# Minibinder substitutions against a Citrobacter tail fiber assembly protein

The binder covers a long helix of the target, a Citrobacter tail fiber assembly protein, along with the loops and short strands beside it. That surface mixes aliphatic side chains and prolines with polar and charged groups. Nothing here is measured in a lab: the structures are predicted, and each effect is judged from the modelled interface.

Target sequence: MYKYSPSRDTFIRGDLLSAYVSADNLPDDLVEVTEDVFREFSRTPEPGKIRVYMDNCLNWTNAPPLSIEQLINIAEQQRLILRLHADSEIPLRQDAVTDSYANENETEELKVWKKYRVLLMRVNLSEAPDIEWPVAPSD

Starting binder, 86 residues: SKKKKQGLKILKEMKKVFENALKNPQLHLYRKLLVEIMKFIKKKMKELGFSDIFTDEEFDELMDLIDNPENVEKIKKILEKVMKKI

This is the structural model for those sequences.
């Protein structure tokens, strides 16, 4: 026996309901679904399809295009990861420069990483998904 | 250790990105982003002194799982397993 929660878009096996109750995590909108429905709609969607529950049944429907807001959010996450990379490279090089152990190459590498970080923050994310990211310095 | 704390921070940020991506019905658009993030994390963990945090098998498994929203808990378990390596 399988149950489905429309609000959570989640299947739960009937024999696992007690575990959800014990964890205080049982949805309050569960409906029964057949094993055939579970098997069809728990599989990986075909590209461009989403699972939709409507009129007491599940369907595969075309996914709407990503909004500009969603595309900008993806770009924001990409910039965060690139920024974390730059932030990981700068302190070690800064320490070497500050303590007068840096050679000319290390000093130049610090400047390049700092410039890269500045360029990342100047990227216009409203151009998502067509963003030209600055090229990361060589490690 | 300081390196372990830094590595866990990076992995926690990656886990958040995966969870946010899994909220979107068109996960295939996130595939390229997630590949680049995983490559970055693998490289960075190696630099911090952690050997091969993502095995090729784990990398492939994650890439197979991100296409289906039902795999969220499996993805979380894999990331937690990776985090335990450090």
């Amino acid at each position: 026996m399988y149950k489905y929660s429309p609000s959570r878009d989640t299947f739960i096996r009937g024999d696992l309901l007690s575990a959800y109750v014990s964890a205080d995590n049982l949805p309050d909108d569960l409906v029964e679904v057949t094993e055939d429905v579970f098997r069809e709609f728990s599989r990986t969607p075909e590209p461009g399809k989403i699972r939709v529950y409507m009129d007491n049944c599940l369907n595969w429907t075309n996914a709407p295009p990503l909004s500009i807001e969603q595309l900008i959010n993806i770009a924001e996450q990409q910039r965060l990861i690139l920024r974390l990379h730059a932030d990981s490279e700068i302190p070690l090089r800064q320490d070497a420069v500050t303590d007068s152990y840096a050679n000319e190459n290390e000093t130049e590498e610090l400047k390049v990483w700092k410039k890269y970080r500045v360029l990342l923050m100047r990227v216009n994310l409203s151009e998502a998904p067509d963003i030209e990211w600055p090229v990361a310095p060589s490690d | 250790s300081k390196k372990k704390k830094q590595g866990l921070k990076i992995l926690k940020e990656m886990k958040k990105v995966f969870e946010n991506a899994l909220k979107n019905p068109q996960l295939h658009l996130y595939r390229k982003l997630l590949v680049e993030i995983m490559k970055f994390i693998k490289k960075k963990m190696k630099e911090l002194g952690f050997s091969d945090i993502f095995t090729d098998e784990e990398f492939d498994e994650l890439m197979d799982l991100i296409d289906n929203p039902e795999n969220v808990e499996k993805i979380k378990k894999i990331l937690e397993k990776v985090m335990k390596k450090i």

Each candidate is built on, and compared with, the best design so far, called the incumbent. All substitutions are in the binder.

## Y30→F/K44→E/E70→F

Binder Y30 rests on target I74, K44 hydrogen-bonds to target S88, and E70 forms a salt bridge with target R51. The candidate ranks worse and cannot be placed reliably. Losing the salt bridge, or bringing an acid near target E89, could contribute.

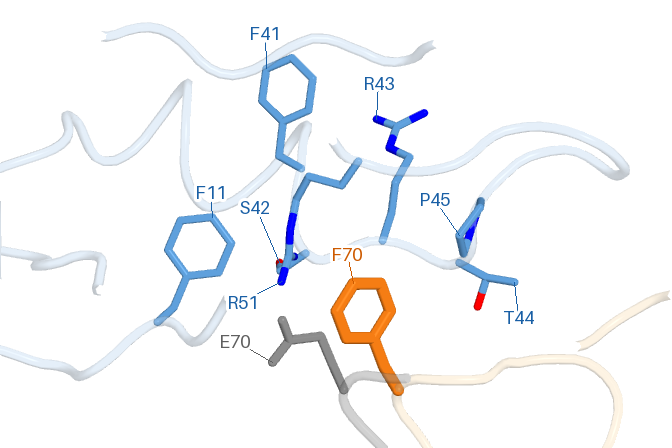
E70→F overlaid on the earlier pose near target S42 and R51, with the old side chain gray, the new one orange and target residues blue. Each close-up shows one of several predicted models, with close polar atoms joined by dashes; the text goes by what most predictions agree on, which may be fewer bonds.

## Y30→F/F40→Y/D67→E

Binder Y30 contacts target I74, F40 lies against target I81 and H85, and D67 grazes target T44 and P45. Predicted binding is weaker, with no dependable pose to show which of these conservative changes matters.

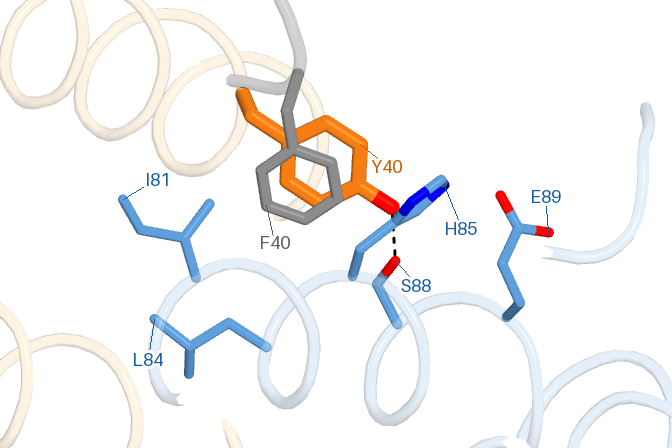
F40→Y beside target I81, H85 and S88.

## Q6→E/K43→M/D67→E

Binder Q6 and K43 have no lasting target contacts, and D67 only skims target T44 and P45. The set is predicted to be harmful and leaves the pose uncertain. The old contacts do not explain why.

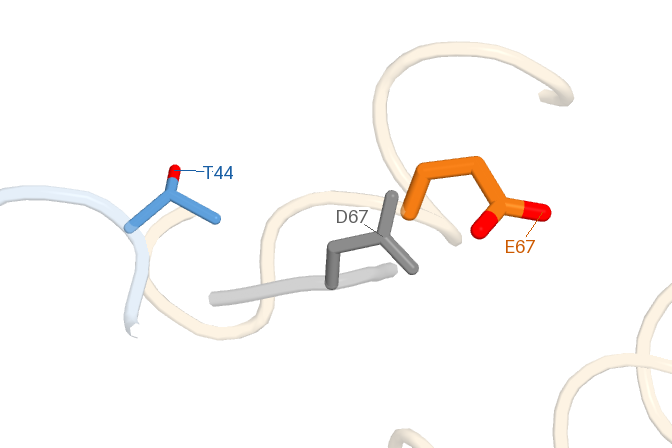
D67→E superimposed on the earlier pose, next to target T44.

## E47→D/P69→V

Binder E47 sits near the like charge of target E89, while P69 leans on target P45. This candidate ranks worse, and its placement is unresolved. Valine may loosen a loop that proline holds in shape.

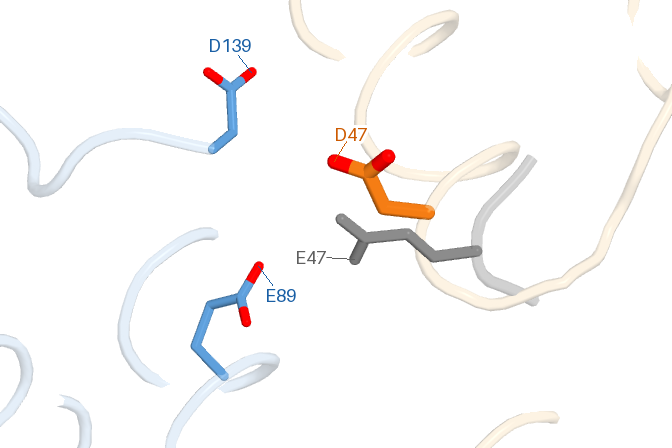
E47→D with target E89 and D139.

## Q26→E/D67→S/P69→K

Binder Q26 brushes target P64, D67 brushes target T44 and P45, and P69 sits against that same P45. The candidate is expected to be a weaker binder, with no trustworthy pose. Proline loss is again a suspect, though it is not isolated.

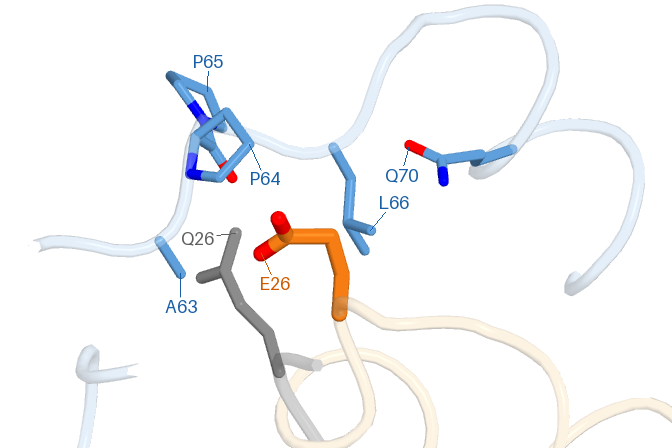
Q26→E overlaid on the earlier pose near target P64 and L66.

## Q26→K/L33→F/E47→P

Binder Q26 just reaches target P64, L33 contacts target Q78, and E47 is close to target E89. The modelled interaction gets weaker and no clear arrangement emerges. Proline may disturb the binder's second helix, or phenylalanine may crowd the target.

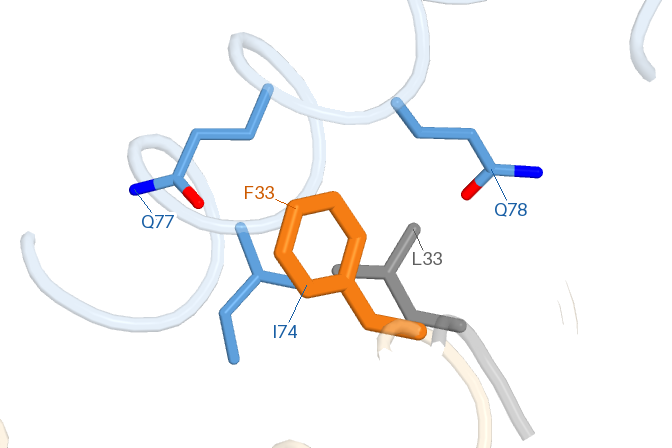
L33→F on the earlier pose, facing target I74, Q77 and Q78.

## L27→N/F40→Q

Binder L27 has no persistent contact, and F40 covers target I81 and H85. The pair ranks better and becomes the incumbent.

Binder N27 now meets target L66, and Q40 keeps contact with target I81. Binder Y30 also reaches target L66, I10 reaches target L84, and Q26 hydrogen-bonds to target D9, although the salt bridge to target R51 disappears. Closer seating around target L66 may explain the gain, but neither substitution can be credited alone.

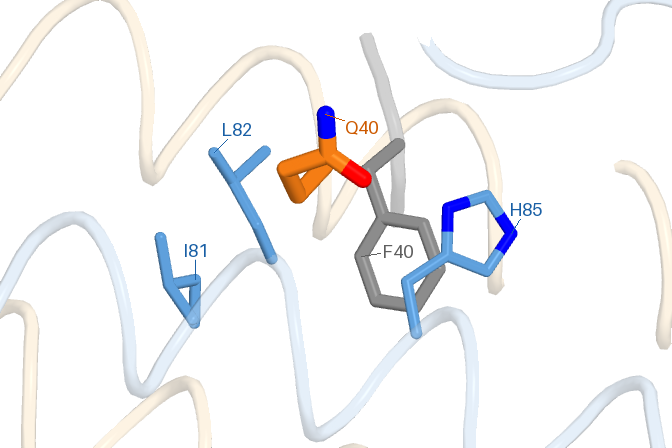
F40→Q near target I81 and H85, with the old binder overlaid on the new pose.

## E70→N/E73→H

Binder E70 now only brushes target D9, T10, F11, S42 and R51, and E73 makes no regular contact. The pair is predicted to be harmless but no improvement, so the incumbent stays.

Binder N70 touches target F11 and hydrogen-bonds to its backbone, H73 remains unengaged, and Y30 leaves target L66. These changes may roughly cancel.

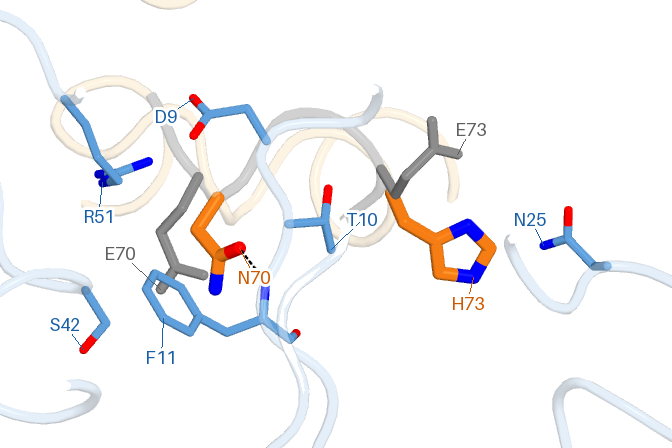
E70→N/E73→H with target D9, F11, S42 and R51.

## Y30→S/L33→I

Binder Y30 spans target L66 and I74, and L33 lies across target I74, Q77 and Q78. Predicted binding is far weaker, and the pose becomes unreliable. Removing a ring while reshaping the neighbouring side chain probably undermines this packed patch.

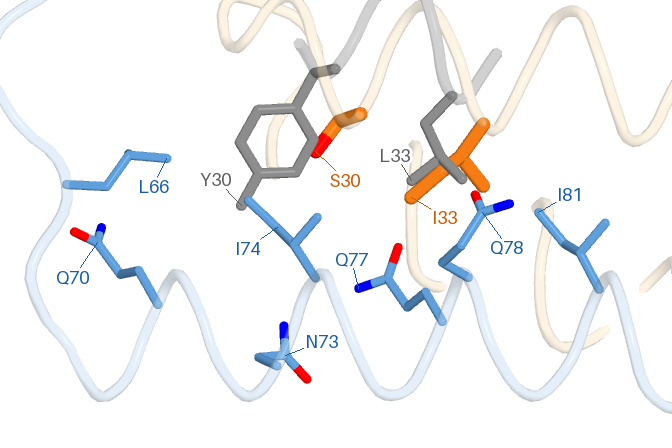
Y30→S/L33→I opposite target L66, I74, Q77 and Q78.

## M14→L/Q40→N

Binder M14 contacts target I81, L84 and H85, and Q40 contacts target I81. The candidate ranks worse.

The pose shifts. Binder L14 retains only target L84, while N40 touches target H85 and hydrogen-bonds to target S88. Contacts form elsewhere, but binder I10, Q26 and Y30 each lose one. The shorter side chains may be unable to reach target I81.

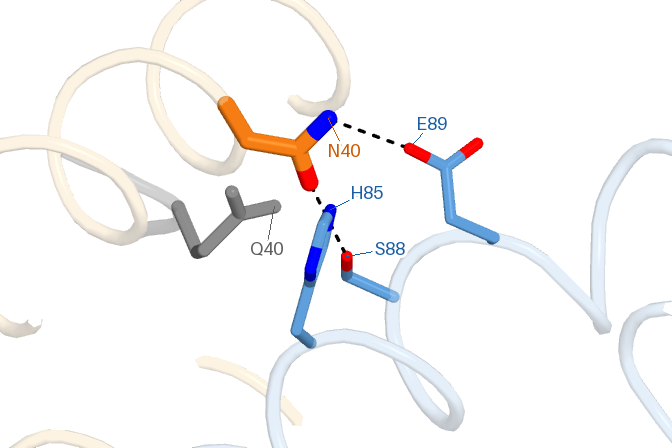
Q40→N near target H85 and S88, with the old binder superimposed on the new pose.

## E70→D

Binder E70 makes only glancing contacts, including one with target R51. The candidate is expected to be a far stronger binder and takes over as the incumbent.

Binder D70 forms a salt bridge with target R51, while Q26 gives up its hydrogen bond to target D9. The charge is unchanged, so geometry is the likely cause: in this pose, the shorter side chain seems to hold its carboxylate where the arginine can pair with it.

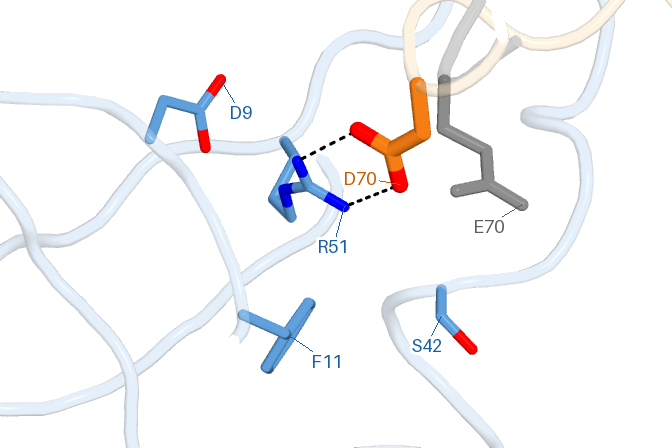
E70→D among target D9, F11, S42 and R51.

## D70→A

Binder D70 is paired with target R51. The modelled interaction gets far weaker.

Binder A70 touches target S42 but cannot form a salt bridge. Binder Q26 regains target D9, while Q40 loses a hydrogen bond to target H85. This single change supports the inference that a well-placed acid at position 70 is a major anchor.

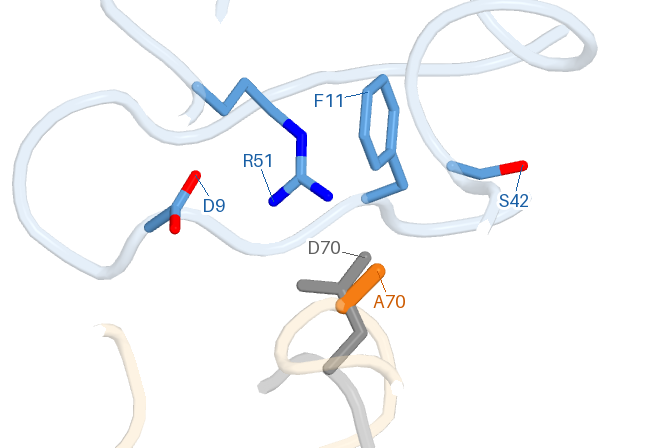
D70→A beside target S42 and R51.

## K43→T/E47→Y

In the incumbent, binder K43 lies on target H85 and forms a salt bridge with target D139, and E47 is near target E89. Together the substitutions are predicted to be harmful.

Binder T43 has no stable contact, Y47 merely grazes target S88, and other contacts rearrange. Losing the lysine's reach and charge probably outweighs any relief of repulsion.

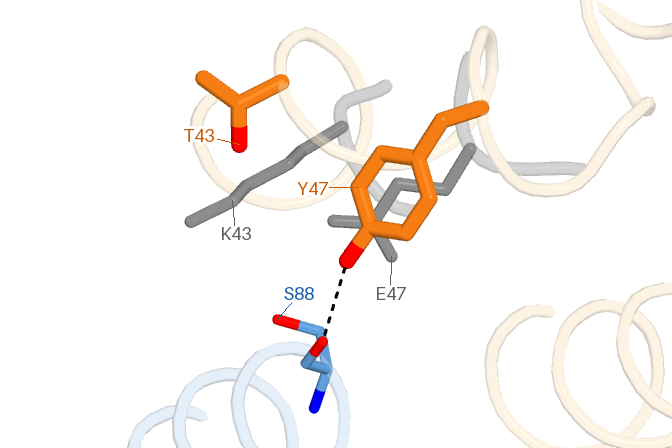
K43→T/E47→Y near target S88, with the old binder overlaid on the new pose.

## V17→T/L29→A

Binder V17 rests on target L80, and L29 on target L66. The candidate ranks far worse.

Binder T17 scarcely reaches target Q77, and A29 hardly meets target A63. Binder Q40 and K43 also lose contacts with target H85, and K2 loses its salt bridge to target D95. Giving up two hydrophobic contacts likely loosens the wider interface.

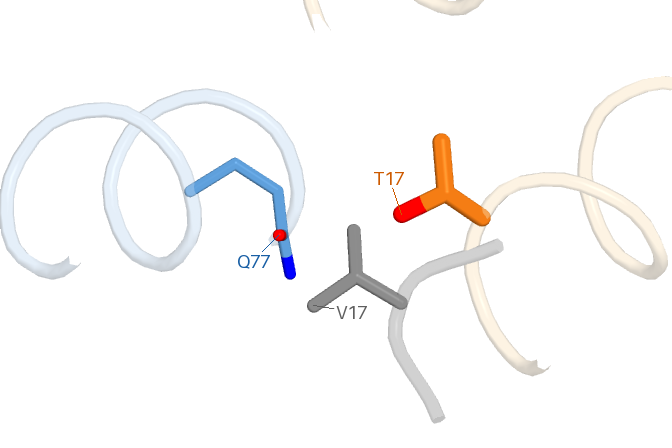
V17→T near target Q77, with the old binder placed on the new pose.

## K2→L

Binder K2 forms a salt bridge with target D95. Predicted binding is about the same, and the incumbent stays. Binder L2 makes no lasting contact, which suggests that this peripheral charge pair adds little.

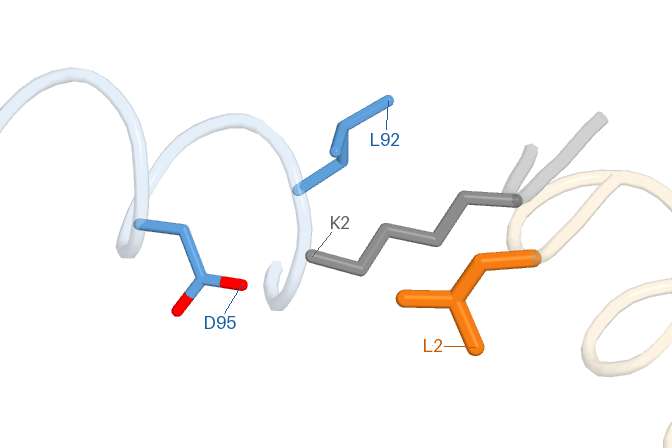
K2→L with target L92 and D95.

## I37→L/E47→Q

Binder I37 contacts target I81, and E47 neighbours target E89. The candidate is expected to be a weaker binder.

Binder L37 touches target L80 and I81, and Q47 hydrogen-bonds to the backbone of target S88. The pose moves, adding some contacts but costing binder K2, K3 and I10 one each. That displacement may outweigh the local gains.

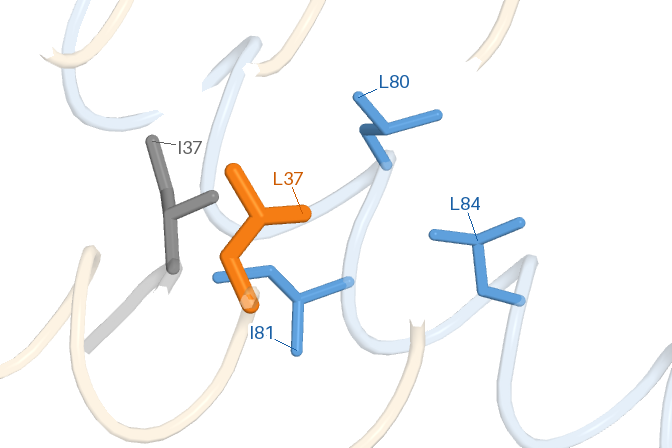
I37→L against target L80, I81 and L84.

## I10→H/I37→T/K44→R

Binder I10 touches target L84 and S88, I37 sits on target I81, and K44 both touches and hydrogen-bonds to target S88. The set is predicted to be helpful and becomes the incumbent.

Binder H10 contacts target L84 and D87, T37 stays on target I81, and R44 lies against target S88 without the hydrogen bond. Binder V17 gains target Q77 and I81, and H28 hydrogen-bonds to the backbone of target G48, while K2, K3 and M14 each lose a contact. Histidine may suit a spot that is partly hydrophobic and partly acidic, though the three effects cannot be separated.

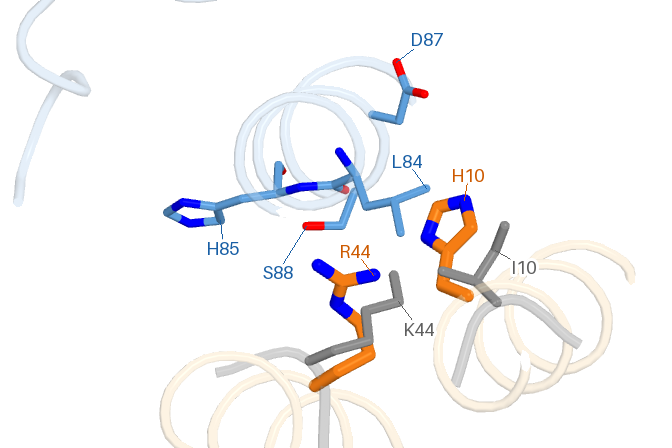
I10→H/K44→R by target L84, D87 and S88, with the old binder overlaid on the new pose.

## E13→L/R44→K/D70→H

Binder E13 rests on target L84, R44 on target S88, and D70 pairs with target R51. The candidate ranks worse.

Binder L13 keeps target L84, and K44 restores the hydrogen bond to target S88. Binder H70 touches target F11 and S42 without a salt bridge, and H28 loses its bond to target G48. The missing acid is the likeliest cause, given the alanine result.

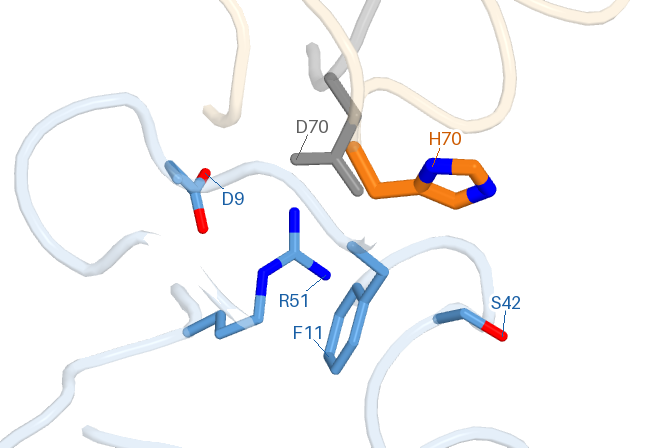
D70→H near target F11, S42 and R51.

## Y30→K/R44→L/N68→Q

Binder Y30 covers target L66 and I74, and R44 contacts target S88. Binder N68 touches target T44 and hydrogen-bonds to the backbone of target S42. Predicted binding is far weaker, with no credible pose. Lysine probably suits the hydrophobic patch poorly, but the other changes may contribute too.

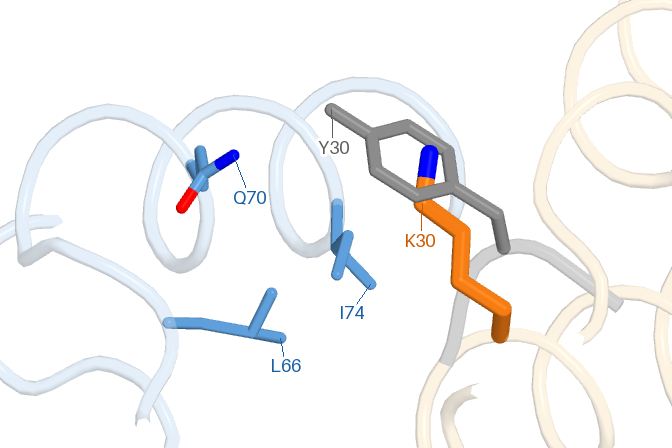
Y30→K facing target L66, Q70 and I74.

## The resulting design

The best design carries I10→H/L27→N/I37→T/F40→Q/K44→R/E70→D. It ranks far better than the start, and its interface is predicted with confidence.

Sequence: SKKKKQGLKHLKEMKKVFENALKNPQNHLYRKLLVETMKQIKKRMKELGFSDIFTDEEFDELMDLIDNPDNVEKIKKILEKVMKKI

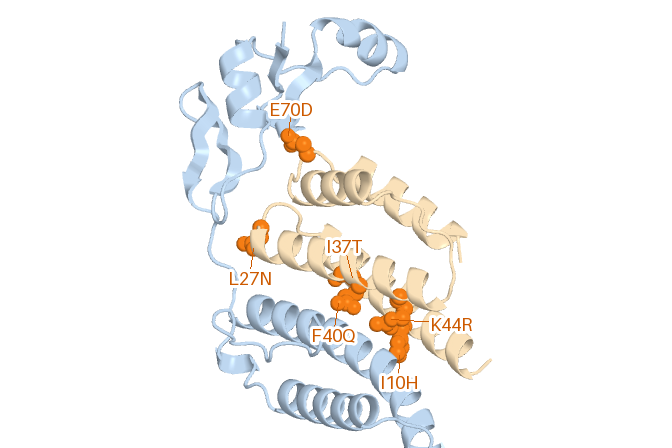
The whole complex, with the target pale blue, the binder pale orange and side chains that differ from the start as orange spheres.

## What this target wants from a binder

Most clearly, the predictions favor aspartate at binder position 70, paired with target R51. Glutamate in the same setting and alanine both rank far worse. Beside it, binder N68 and P69 hold the target's S42 to P45 loop.

They also favor hydrophobic packing from binder V17, L29, Y30 and L33 across target L66, I74, Q77, Q78 and I81, with binder N27 and H28 at the edge. Further along the target helix, polar side chains fit: binder H10 by target L84 and D87, T37 on target I81, Q40 on target H85, R44 on target S88, and a basic K43 reaching target D139. Support for these positions comes from combined substitutions, so it is less certain.

The predictions argue against removing the acid at binder position 70, shrinking the hydrophobic patch, or replacing binder Y30 or P69, although those two are never changed alone. Binder K2 appears dispensable. Binder E47 looks unfavorable next to target E89, yet no candidate that replaces it ranks better.